# Mutating a minibinder against a bacterial cupin domain

The target is an (S)-ureidoglycine aminohydrolase cupin domain-containing protein from Gammaproteobacteria. Its binding site is built mainly from β-strands and mixes aromatic side chains with charged ones, many of them acidic.

Target sequence: MGAKLLRISEGKGERDAGPVAPEKLLAGQPQQLTEHFFTNAKENFFCGIWSSDEGKWTLTYSEDEFCYIIDGEAVITDADGHSERVVAGDAFCIPAGFEGTWETVGTVKKFYAIYEE

The binder is a helical protein of 91 residues that meets this site chiefly through its second helix.

Starting sequence: MSVEERFAEKLREQADQSENPYIMLMRQRFREFREFYREHGEEFRDDYEVYDEFIEKVAKRVPKSKKSQKYFNMFRDFLRENLEEDVESVR

A model of the two together, with the target as the first chain:
């Protein structure tokens, strides 16, 4: 049986919700929601939808992540203090080794694809 | 709180959002273990033999990356430490 196309359709994924990690938190009491759709056979490539409400926290990535902002606003700041504001329609990657912060302004929702060797 | 839920809470204490799929994968492995136990539990002498067989099967699939191995080892150890409680929820 051949592989089938999997659509990523809001409301049809496996949902997991909770707070942002307390040890990484810098501001607010953000809640996040992961709506997961795809895990490959090797379990090192993941796709879905993620959202959060307002807050700011540290990032320390060992994965490569592709992001496409569906709605809302965030500010991502790197270790050198350079910030990028992202809004609906923006696409970017957070590469492995990235250290910095994520700030959700109001709310944000994104498609993600995450890979780790 | 279930064994699975306690494990997920433990992982969330330090995770970046990029790790959320890993946490969800670990939760799925608890569900896979319960299905495996329902299907094969009576084929083995005791619950720990069922656990050993399941863990061996999962270990063959786990990527060799540091993070994948870390989460697998945590899952393996936590399930083992709480095995009697976890299988009791199946009955």
């Amino acid at each position: 049986m051949g592989a089938k196309l999997l659509r990523i359709s809001e409301g049809k994924g496996e949902r997991d919700a909770g707070p942002v990690a307390p040890e990484k938190l810098l501001a607010g009491q953000p809640q996040q929601l992961t709506e997961h759709f795809f895990t490959n056979a090797k379990e090192n490539f993941f796709c879905g939808i993620w959202s959060s409400d307002e807050g700011k926290w540290t990032l320390t990535y060992s994965e490569d992540e592709f992001c496409y902002i569906i709605d809302g606003e965030a500010v991502i700041t790197d270790a050198d203090g350079h910030s990028e504001r992202v809004v609906a329609g923006d696409a970017f990657c957070i590469p492995a080794g990235f250290e910095g912060t994520w700030e959700t302004v109001g709310t944000v929702k994104k498609f993600y694809a995450i890979y780790e060797e | 709180m279930s064994v699975e839920e306690r494990f997920a809470e433990k992982l969330r204490e330090q995770a970046d959002q990029s790790e959320n799929p890993y946490i969800m994968l670990m939760r799925q492995r608890f569900r896979e273990f319960r299905e495996f136990y329902r299907e094969h539990g009576e084929e083995f002498r005791d619950d720990y033999e069922v656990y050993d067989e399941f863990i061996e099967k999962v270990a063959k699939r786990v990527p060799k990356s540091k993070k994948s191995q870390k989460y697998f080892n945590m899952f393996r150890d936590f399930l083992r430490e709480n095995l009697e409680e976890d299988v009791e929820s199946v009955r």

All structures and outcomes described here are computational predictions, and none has been measured. Each design is compared with the template, the best design so far, from which it is made. Residues belong to the binder unless marked as the target's.

## E19K and L25R

This variant is predicted to bind the target less well than the starting template. E19 only grazes target E63, whereas K19 lies against target W50 and Y112 and pairs with target E65, close to the like charge of target K110. R25 keeps the leucine's contact with target E43, adds a hydrogen bond to its backbone and reaches target F46. The binder shifts, however, and D16 loses its bonds to target K24 and T60, which may outweigh the gains.

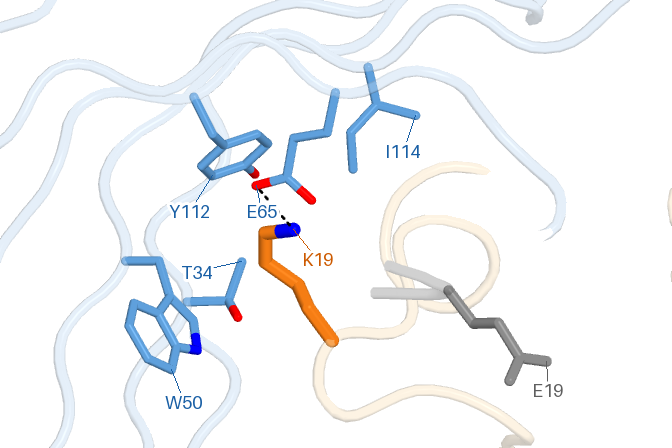
E19K near target T34, W50, E65, Y112 and I114, with the old binder laid onto the new pose (old side chain gray, new orange, target residues blue). Each close-up shows one of several predicted models, with close polar atoms joined by dashes; the discussion ignores those that don't recur across predictions.

## Q17F and M24K

Versus the template, this design is predicted to be a far weaker binder. Q17 rests on target W50 and W57, hydrogen bonding to the latter, while M24 lies across target E14, D16, T34 and H36. The mutant cannot be placed reliably on the target, so no new contacts explain the loss.

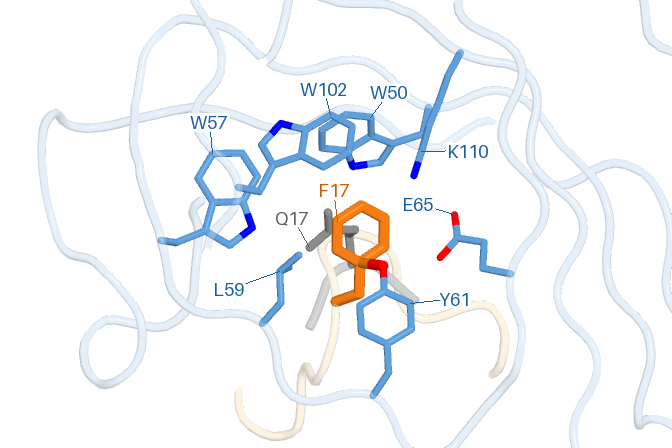
Q17F with target W50, W57, L59, Y61 and W102.

## N20L

The N20L variant is expected to engage the target more strongly than the template does. The asparagine in helix 2 hydrogen bonds to target Q32 and T34; leucine only brushes these and target W50. Meanwhile Q17 leaves target W57 to lie against target L59 and bond to target K110. The benefit may come from this local resettling, since leucine itself makes little contact. This design becomes the template.

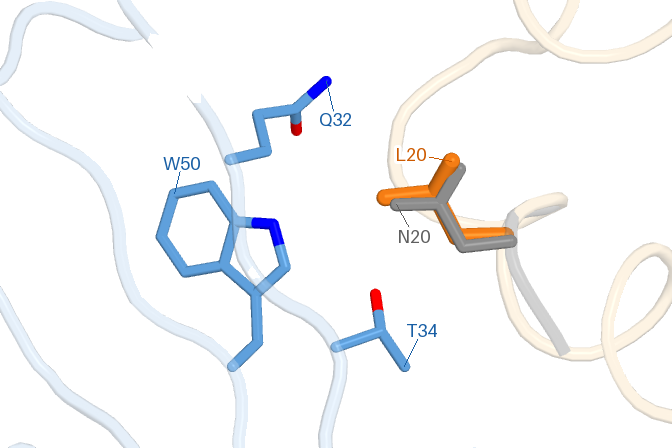
N20L beside target Q32, T34 and W50.

## S18G and E19V

Together these mutations greatly hurt predicted binding. S18, early in helix 2, sits against target Y61 and hydrogen bonds to target E63, and glycine does neither. V19 removes a like charge near target E63 but finds no lasting partner, while D16 loses its bonds to target K24 and T60. The missing hydroxyl and a more flexible helix are plausible causes.

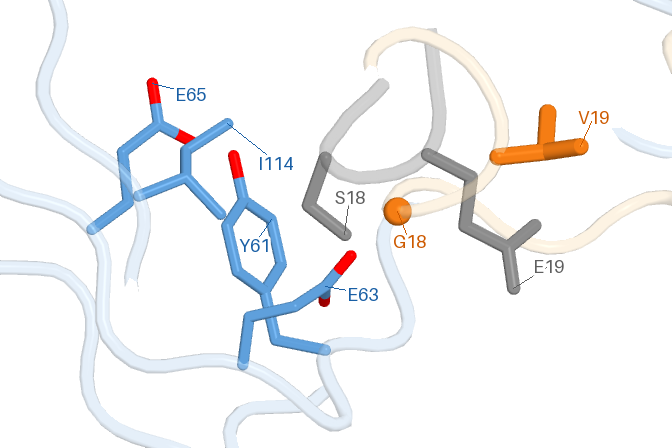
S18G and E19V with target Y61, E63, E65 and I114.

## R27E and R29D

The prediction for this double charge reversal is weaker binding. R27 and R29 in helix 2 form salt bridges with target D16 and E43, respectively. E27 instead sets a negative charge beside target D16, and D29 has no persistent contact. Carboxylates appear poorly matched to these acidic partners.

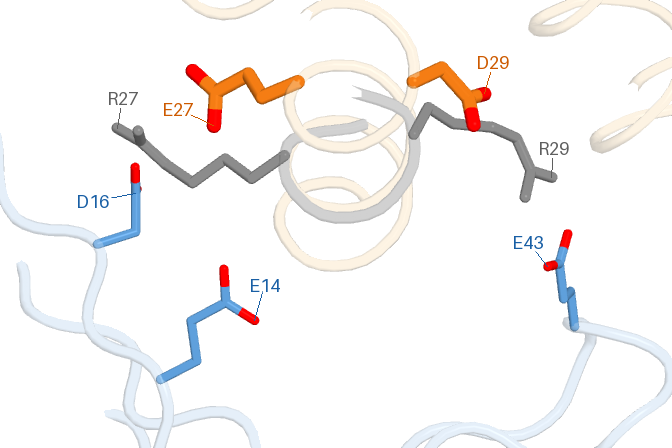
R27E and R29D with target E14, D16 and E43.

## E19R and P63A

Against the template, this variant is modelled as much the weaker binder. Arginine might complement target E63 better than E19 does, yet it only skims that residue and target T60. In a binder loop, P63 rests on target E43, a contact that alanine gives up. The design seems to lose packing without earning a salt bridge.

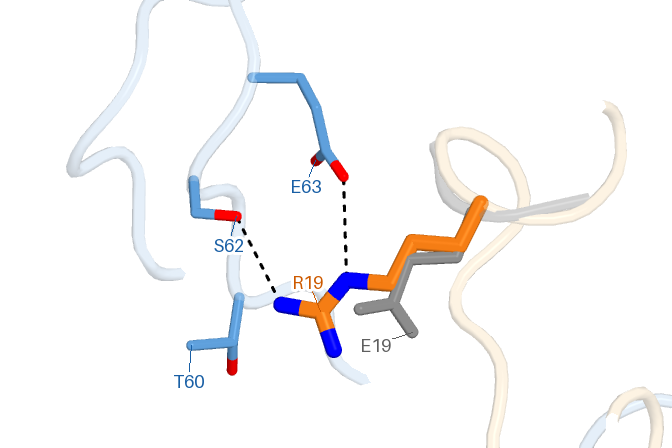
E19R near target T60, S62 and E63.

## M24I

The M24I variant is computed to engage the target about as strongly as the template. Isoleucine covers target E14, D16 and H36 as methionine does, and also touches target R15. Either hydrophobic side chain apparently serves at this helix 2 position. The template keeps M24.

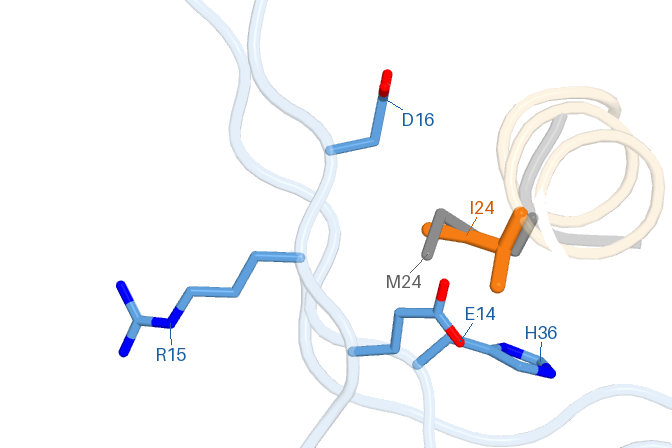
M24I against target E14, R15, D16 and H36.

## Q17H and R29Y

This pair hurts predicted binding. H17 preserves the glutamine's contacts with target W50, L59 and K110, and adds target Q32 and Y61. Y29 replaces the salt bridge to target E43 with a hydrogen bond and packing. The lost charge pair or the stiffer histidine could be costly, but the effects are not separated.

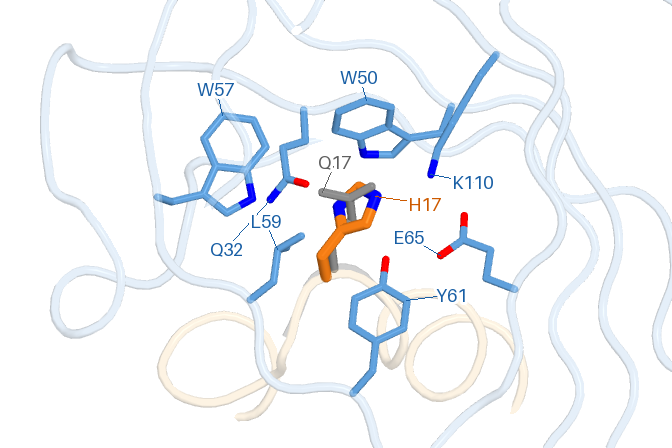
Q17H among target Q32, W50, L59, Y61 and K110.

## Q14I and D86V

Here the prediction is better binding. I14 in helix 1 makes the same glancing contact with target A21 and K24 as glutamine, and position 86 in helix 4 has no stable contact in either form. The contacts do not explain the gain. Both mutations join N20L in the template.

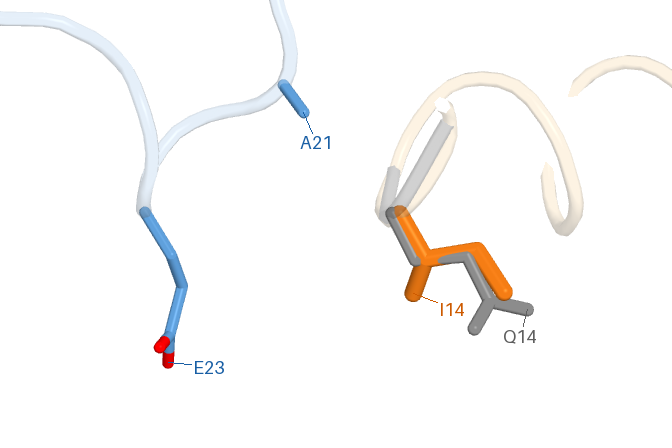
Q14I near target A21 and E23.

## R29Y and E84Y

Versus the new template, this design is expected to be the weaker binder. Y29 again trades the salt bridge with target E43 for a hydrogen bond and packing, while position 84 in helix 4 stays out of the interface. D16 loses contacts with target L59 and T60, and Q17 with target W102, so the cost may be partly indirect.

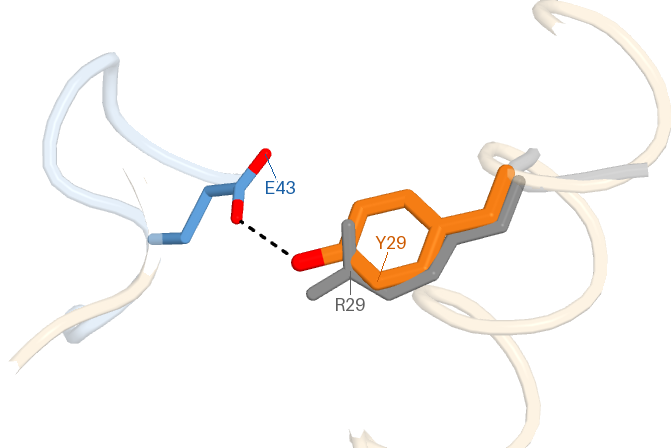
R29Y beside target E43.

## A8Q and Y22Q

This variant is predicted to engage the target less strongly than the template. Position 8 in helix 1 hardly reaches target D16 with either side chain. In helix 2, Q22 retains the tyrosine's hydrogen bond to target E116 but not its contact with target F46. This suggests that the aromatic ring matters, although A8Q may contribute.

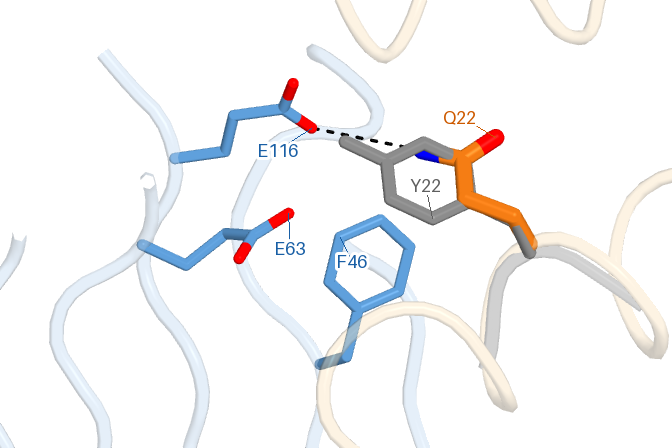
Y22Q with target F46, E63 and E116.

## M24I, R29Y and E39K

These three helix 2 mutations together help predicted binding. I24 keeps the methionine's contacts with target E14, D16 and H36, Y29 hydrogen bonds to target E43 in place of a salt bridge, and position 39 has no regular partner before or after. I23 also settles against target D16.

M24I alone was neutral on an earlier template, and R29Y appeared in two losing designs. E39K may improve the overall charge match to the acidic site, but no variant isolates it. All three enter the template.

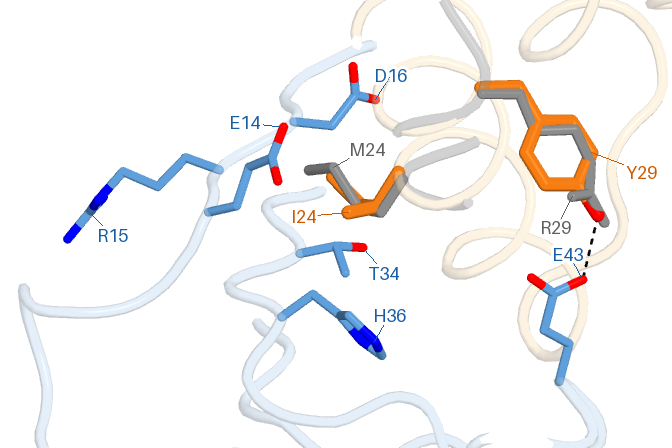
M24I and R29Y with target E14, D16, H36 and E43.

## L25E

This variant is predicted to bind far worse. L25 in helix 2 lies against target E43. Glutamate hydrogen bonds to target T39 but brings its charge close to target E43, and repulsion together with lost nonpolar contact probably outweighs the new bond.

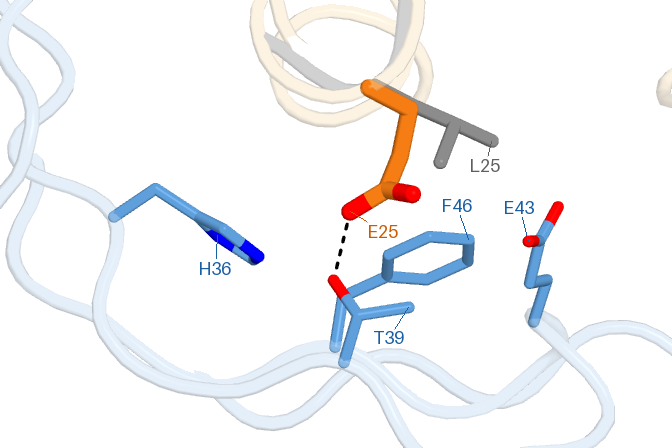
L25E among target H36, T39, E43 and F46.

## Q17G

Relative to the template, Q17G is computed to be a much weaker binder. At the start of helix 2, glutamine fits against target W50, L59 and W102 and hydrogen bonds to target K110. Glycine makes only a faint contact with target Q32, presumably leaving the aromatic pocket unfilled.

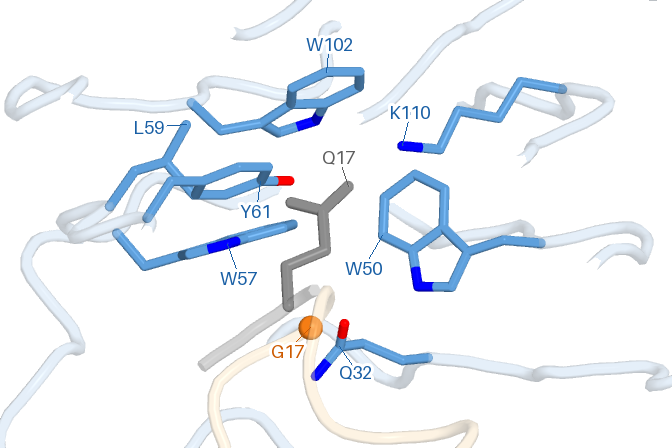
Q17G with target Q32, W50, L59, W102 and K110.

## R12S

The R12S variant is expected to engage the target far less strongly. From helix 1, R12 forms a salt bridge with target D16 and a hydrogen bond to the backbone of target A17. Serine makes neither, which suggests that both reach and positive charge count here.

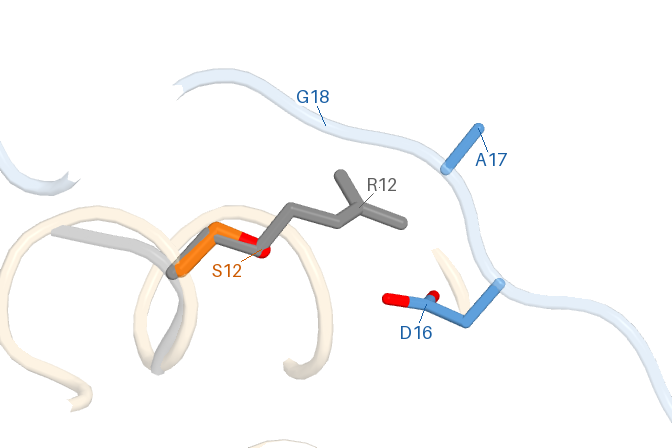
R12S near target D16, A17 and G18.

## S18T

The S18T mutation hurts predicted binding. Threonine keeps the serine's contact with target Y61 and hydrogen bond to target E63, and also reaches target I114. However, D16 separates from target T60, and Q17 moves from target W102 toward target W57 and Q32. The extra methyl group may displace these neighbours.

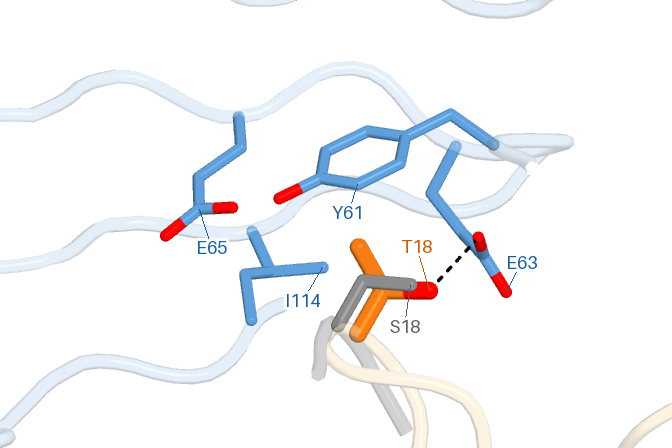
S18T with target Y61, E63, E65 and I114.

## The resulting binder

The best design overall carries Q14I, N20L, M24I, R29Y, E39K and D86V. It is predicted to bind far better than the starting design, and its interface is modelled with confidence.

Final sequence: MSVEERFAEKLREIADQSELPYIILMRQYFREFREFYRKHGEEFRDDYEVYDEFIEKVAKRVPKSKKSQKYFNMFRDFLRENLEEVVESVR

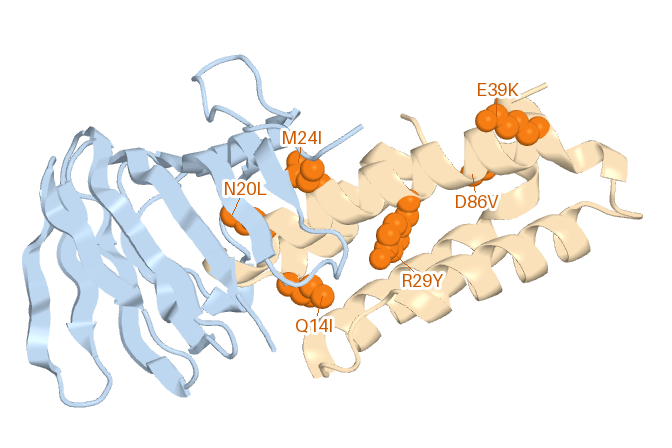
The final complex, with the target pale blue, the binder pale orange and the side chains that differ from the start as orange spheres.

## What the target wants

The predictions favor an interface carried by helix 2 and the residues just before it. Single mutations give the clearest preferences: a long cation at 12 for target D16, a glutamine-sized side chain at 17 among the target's tryptophans, serine over threonine at 18, leucine over asparagine at 20, and leucine over glutamate at 25. Position 24 accepts methionine or isoleucine.

Combined mutations suggest, less firmly, an aromatic ring at 22, arginine at 27 and proline at 63. The predictions disfavor carboxylates facing target D16 or E43, glycine at the start of helix 2, and changes that pull binder D16 away from target T60, even when they add contacts elsewhere.